Q: The target is a DUF982 domain-containing protein from Phyllobacterium.

Target sequence: MKDRPFHITVTIEPKLGRFRYVRSADEARRILLQEWGEVRGPKYFAALTATKNSLNGTYPPSHARRAFIAAAIEARILADDVITPVADRRLTFAFRPAAE

Starting minibinder: DKEPVEIGKSMVKIYMRFNKAVRKLEKAGKLSKEGEEIKKEIDKIFIKIFDEFLDKYSKGPYLDEFVDELLALDDD

Co-folded model of the target and the binder:
């Protein structure tokens, strides 16, 4: 399997002041498995599923990126420009729509 | 048939219930150091089992629905 680059990098802040720049489905999967904090809800497992399927060549990298962003929002570590979920107004000032 | 999707959703739901119970103990100051280590081991085991479950069903667009179902699944 070959890595699947994201069209647009996802930026996360797993620890305060420590940023990760996630450029591919393989990097996203490694972070989910090895560097993820303790907040693992349904979006975390969606991201695991989506990144794995993307690396298997059966799921678009753009969709895996979206699932990874959802997991990062769920864990409250997203530092990138994304459309903020309606239910989480505390993040609205920090996020903007993804490019494109 | 959607049986693998429902199994996967059930696995995630039971894990979320487990995490909620642990969080309640943690917030109350009642989670021992041994309990913290057990929780970490359960996390590792569950993630491994879930990943192996995905290997069985990791074929193509069939699992696109599963991703969408998980993305829609929350604490409604």
């Amino acid at each position: 399997m070959k890595d699947r680059p994201f069209h647009i990098t996802v930026t996360i802040e797993p620890k305060l002041g420590r940023f990760r720049y996630v450029r591919s489905a393989d990097e996203a999967r490694r972070i989910l498995l090895q560097e993820w904090g303790e907040v693992r809800g349904p979006k975390y497992f969606a991201a695991l599923t989506a990144t794995k399927n993307s690396l298997n060549g059966t799921y678009p990298p753009s969709h895996a990126r979206r699932a990874f962003i959802a997991a990062a929002i769920e864990a409250r570590i997203l530092a990138d420009d994304v459309i903020t979920p309606v239910a989480d107004r505390r993040l609205t000032f920090a996020f903007r729509p993804a490019a494109e | 048939d959607k049986e693998p999707v429902e199994i996967g959703k059930s696995m995630v739901k039971i894990y979320m219930r487990f995490n909620k119970a642990v969080r309640k103990l943690e917030k109350a100051g009642k989670l021992s150091k041994e309990g913290e280590e057990i929780k970490k081991e359960i996390d590792k085991i569950f993630i491994k089992i879930f990943d192996e479950f995905l290997d069985k069903y990791s074929k193509g667009p069939y699992l696109d629905e599963f991703v969408d179902e998980l993305l829609a699944l929350d604490d409604d």

A: All structures and binding effects here are computed, not measured.

Q: Would a variant with I47K and F50V outcompete the starting design?

A: No, it is predicted to lose badly, so the start remains the incumbent. In binder helix 2, Ile47 lies against the target's Arg40 and Tyr44, and Phe50 against its Phe45. The variant finds no reliable binding position. A positive charge near Arg40 and lost aromatic packing could both hurt, but their effects cannot be separated.

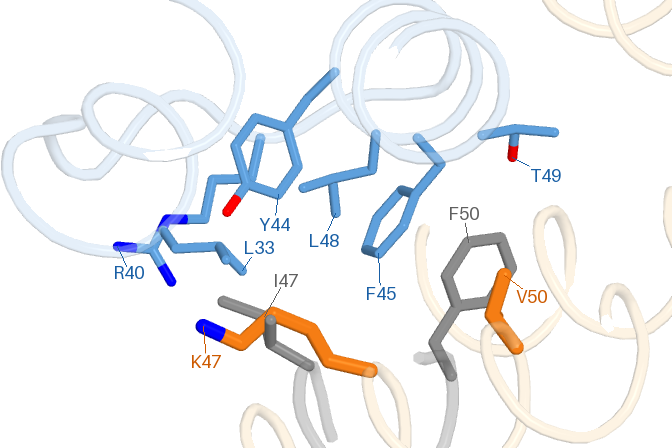
I47K and F50V near the target's Arg40, Tyr44 and Phe45, with old side chains gray, new ones orange and target residues blue. Only one of the repeated predictions is pictured each time, with dashes for its possible hydrogen bonds; the text goes by what most predictions agree on, which may be fewer bonds.

Q: How would binding shift with E26Q?

A: It would probably not shift, and the incumbent stays. Glu26, in binder helix 1, sits near the target's similarly charged Glu38. Neutral glutamine makes no lasting contact, so any repulsion it relieves seems minor.

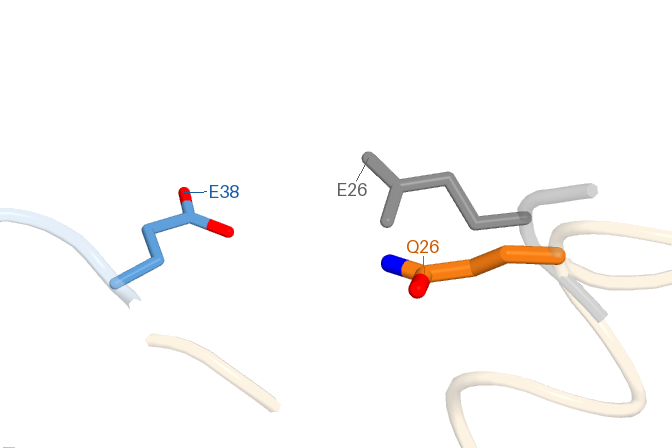
E26Q beside the target's Glu38.

Q: Is my colleague right that the D55S variant binds more poorly?

A: No, predicted binding is comparable, and Asp55 stays. Its salt bridge from helix 2 to the target's Lys52 becomes a hydrogen bond from serine, suggesting that the charge is dispensable.

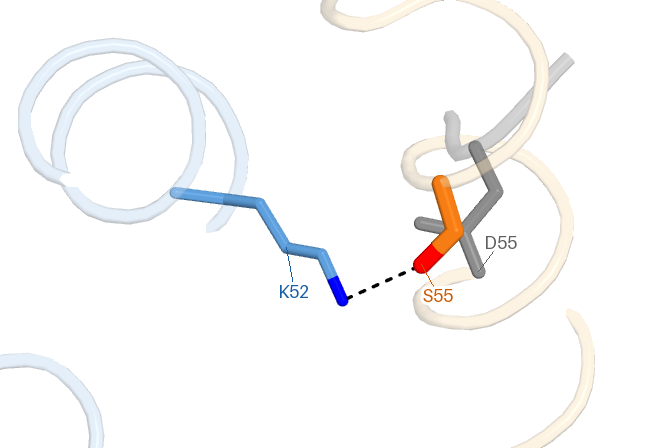
D55S beside the target's Lys52.

Q: Would D55E beat the incumbent?

A: Plausibly not; they look evenly matched, so it is set aside. Glutamate keeps the salt bridge and also rests against the target's Lys52. All three polar side chains appear to serve here.

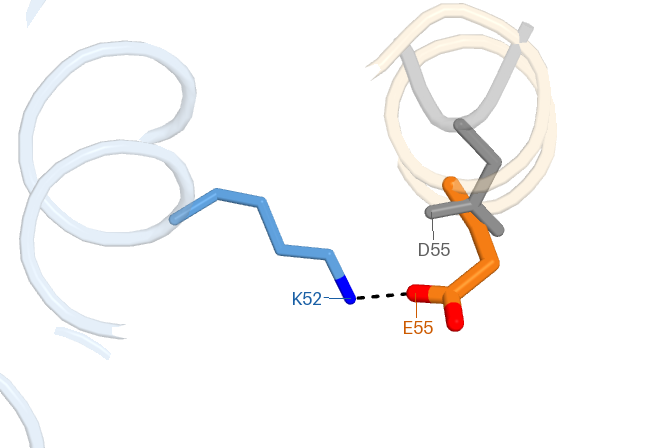
D55E beside the target's Lys52.

Q: What would F50W with L71M do to binding?

A: Probably little, and neither is kept. Tryptophan retains the contact with the target's Phe45, reaches Leu48 and hydrogen-bonds to Thr49. In binder helix 3, methionine covers the target's Ala46 and Ala67 as leucine does, but the backbone hydrogen bond to Lys43 disappears. Nearby packing also shifts, so gains and losses may cancel.

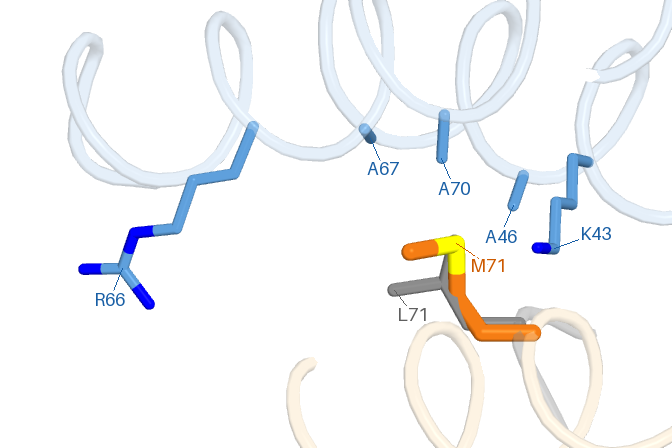
L71M near the target's Lys43, Ala46 and Ala67.

Q: My colleague expects D43E with D64E to weaken binding. Is that so?

A: No, the prediction is about level, and the incumbent stands. Binder residue 43, in helix 2, still forms a salt bridge with the target's Arg40, and residue 64, in helix 3, still leans on its Tyr59. The longer acids apparently do the same jobs, and a few new contacts elsewhere bring no net benefit.

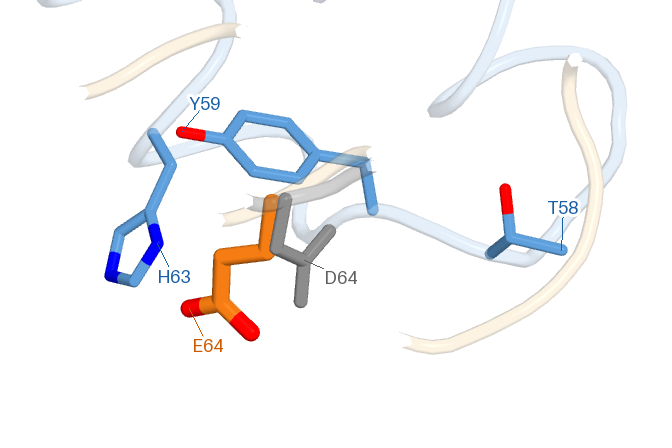
D64E near the target's Thr58, Tyr59 and His63.

Q: Would a variant with L63H and D75S outcompete the incumbent?

A: Yes, plausibly it would, and it becomes the incumbent. Leu63, in helix 3, rests on the target's Asn53, which histidine only grazes. In the binder's tail, Asp75 has no lasting contact, whereas serine meets the target's Pro42 and hydrogen-bonds to its Glu74. Replacing an acid with a hydrogen-bond donor near that glutamate may help, though neither mutation is tested alone.

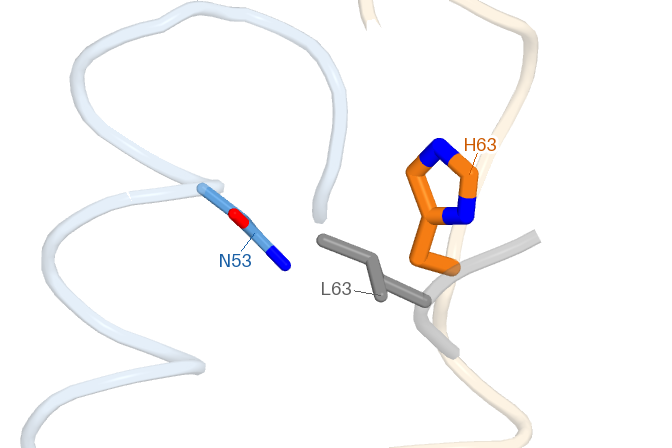
L63H beside the target's Asn53.

Q: How would binding respond to L70I?

A: It would likely weaken, so Leu70 stays in helix 3. Leucine covers the target's Phe45 and Ala46. Isoleucine adds Pro42, but neighbouring binder residue Leu71 loses its backbone hydrogen bond to the target's Lys43. Branching nearer the backbone may disturb how the helix sits.

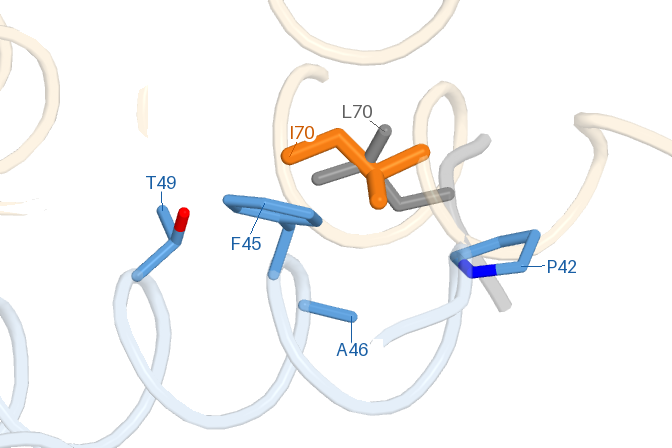
L70I among the target's Pro42, Phe45 and Ala46.

Q: Does V12Q bind more poorly, as my colleague thinks?

A: Yes, the prediction agrees, and it is dropped. Val12, in helix 1, touches the target's Phe45. Glutamine touches Pro42 as well, but a longer, polar side chain may fit this nonpolar patch poorly.

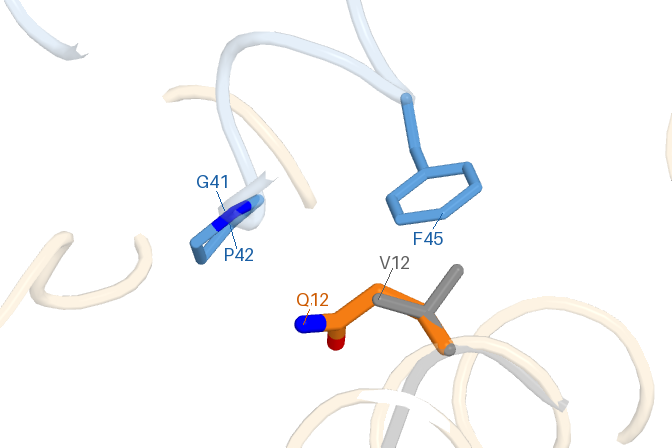
V12Q near the target's Pro42 and Phe45, with the old binder laid onto the new pose.

Q: Would V12L with Y62L beat the incumbent?

A: No, plausibly it would lose, so neither is adopted. Leucine at 12 also reaches the target's Pro42 and Phe45, while binder loop residue 62 has no lasting target contact either way. Together with the glutamine result, this hints that position 12 prefers a compact side chain, although Y62L could be responsible here.

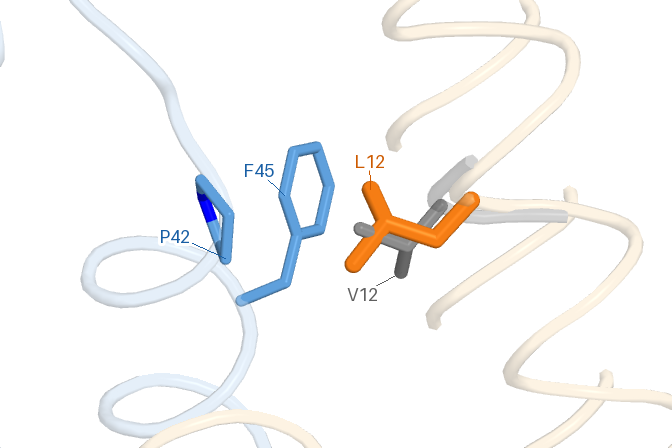
V12L near the target's Pro42 and Phe45.

Q: How would binding change with D51E?

A: It would probably strengthen, making this the incumbent. Asp51, in helix 2, forms salt bridges with the target's Arg29 and Lys52. Glutamate keeps both, though a backbone hydrogen bond to Lys52 goes. Its extra reach may let it span the two positive charges more comfortably.

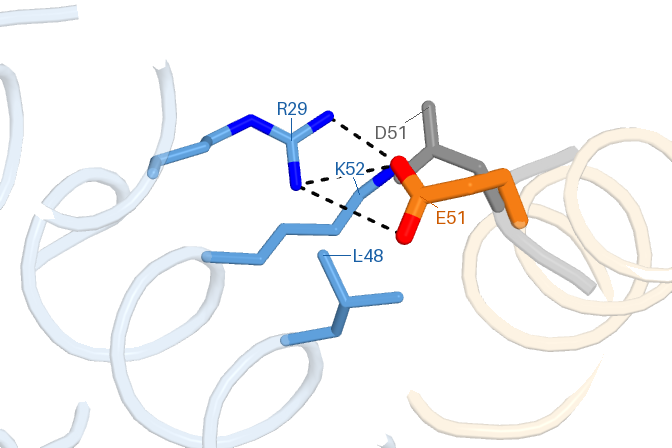
D51E near the target's Arg29 and Lys52.

Q: My colleague thinks V67I with D74P binds less well. Is that true?

A: No, it is predicted to bind more strongly, and both are carried forward. In helix 3, isoleucine meets the same target residues as valine: Thr49, Ala50 and Tyr59. In the tail, Asp74 brushes the target's Pro42, and proline brushes Pro42 and Lys43. Fuller packing or a stiffer tail might explain the gain, but the contacts do not say which.

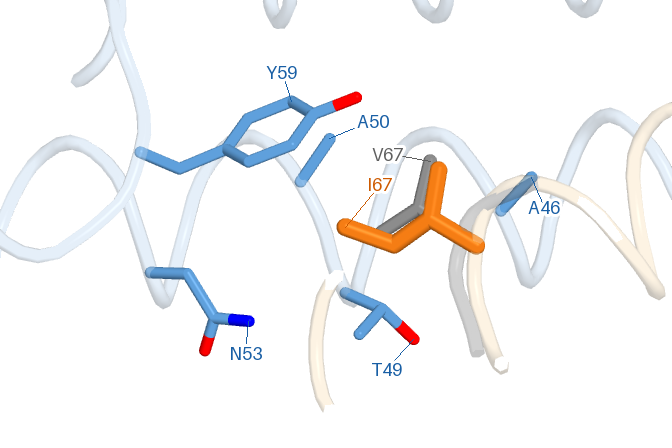
V67I among the target's Thr49, Ala50 and Tyr59.

Q: Would Y15F with P74H outcompete this incumbent?

A: No, it would be expected to lose, and the incumbent holds. In helix 1, phenylalanine keeps tyrosine's contact with the target's Phe45 and adds Arg40. Histidine loses proline's light contacts, and the binder's Ser75 loses a hydrogen bond to the target's Lys43. A looser tail is one possible cause, but the missing tyrosine hydroxyl could also matter.

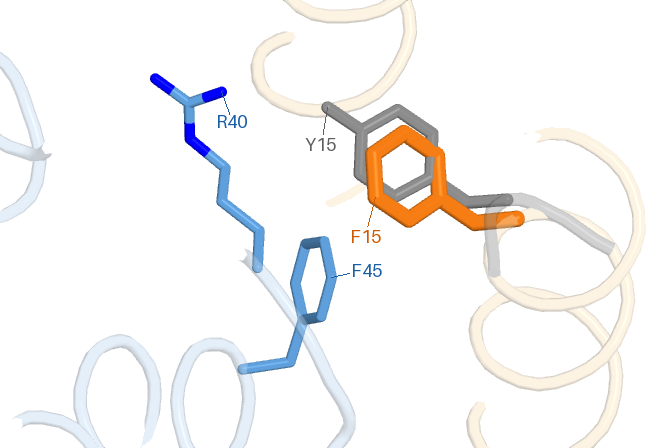
Y15F near the target's Arg40 and Phe45.

Q: How would binding shift with K27E?

A: Probably not appreciably, so Lys27 stays. Neither side chain at this helix 1 position holds a target contact, which may be why reversing the charge is tolerated.

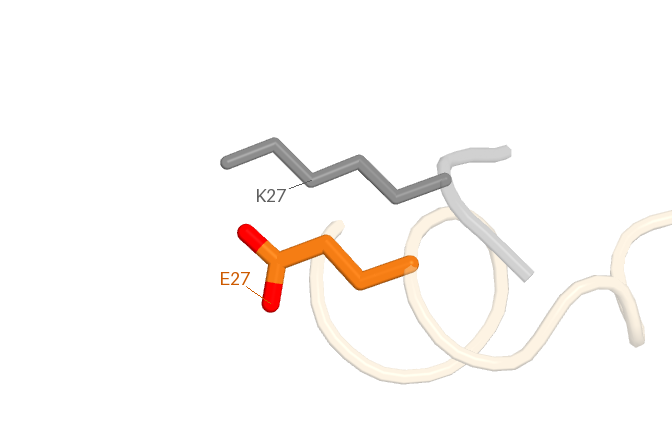
K27E, with no target residue close enough to draw.

Q: Is my colleague correct that F18T with K33E weakens binding?

A: No, computed binding is similar, and the incumbent remains. These positions, in helices 1 and 2, do not engage the target before or after. The binder's Lys39 is no longer close to the target's like-charged Arg40, without evident benefit.

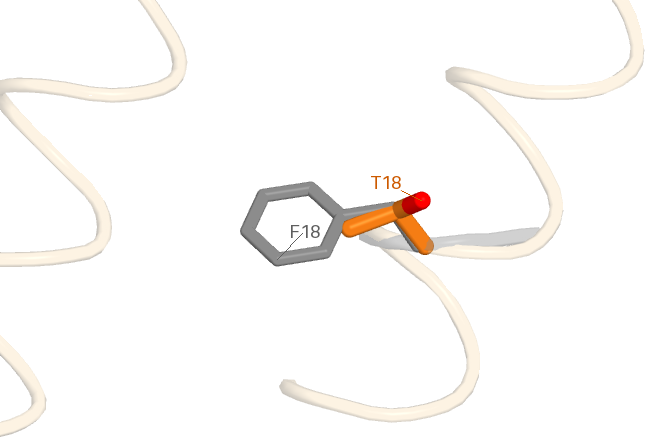
F18T, with no target residue close enough to draw.

Q: Would R17A beat the incumbent?

A: Plausibly not; they look level, and Arg17 stays. Neither arginine nor alanine at this helix 1 site keeps a target contact, so the long side chain seems to add little.

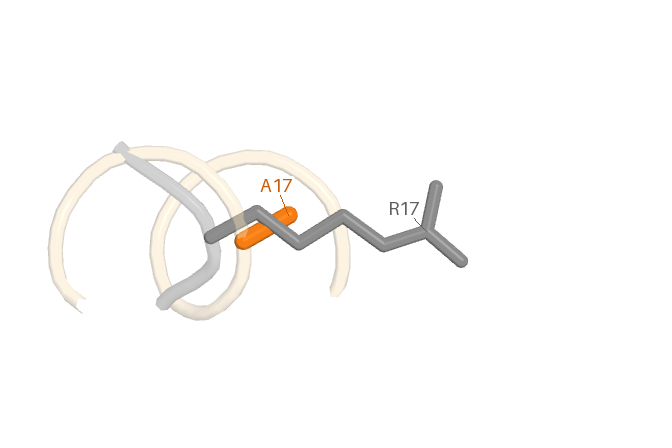
R17A, with no target residue close enough to draw.

Q: Which design is best overall?

A: The one carrying D51E, L63H, V67I, D74P and D75S. It is predicted to bind far better than the start, with a confidently modelled interface.

Final sequence: DKEPVEIGKSMVKIYMRFNKAVRKLEKAGKLSKEGEEIKKEIDKIFIKIFEEFLDKYSKGPYHDEFIDELLALPSD

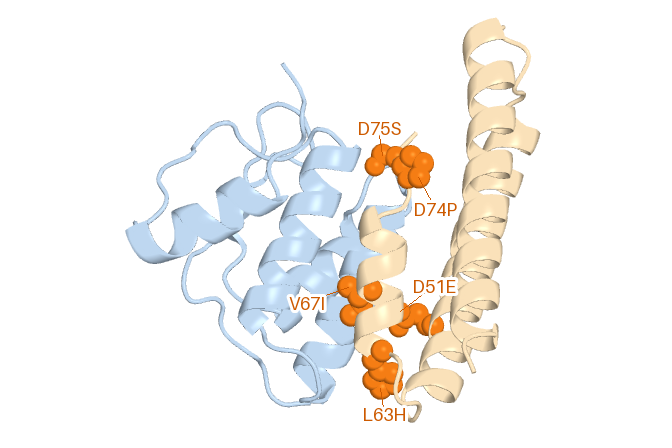
The final complex, with the target pale blue, the binder pale orange and side chains that differ from the start as orange spheres.

Q: What does this target want from a binder?

A: The predictions favor nonpolar cover for the target's Pro42, Phe45 and Ala46, supplied by the binder's Val12, Tyr15, Met16, Phe46, Phe50, Leu70 and Leu71. Binder Ile47 lies against the target's Arg40 and Tyr44, and Ile67 against its Thr49, Ala50 and Tyr59.

Around that core, they favor acids facing the target's positive charges: Glu51 for Arg29 and Lys52, and aspartate or glutamate at 43 for Arg40. Position 55 accepts either acid or serine. The favored tail carries Pro74 and Ser75, with serine hydrogen-bonding to the target's Lys43 and Glu74, though both arrive alongside other mutations.

The predictions argue against I47K with F50V above all, and also against longer side chains at 12, isoleucine at 70, and Y15F with P74H. Extra contacts alone do not ensure better predicted binding; shape seems to matter more.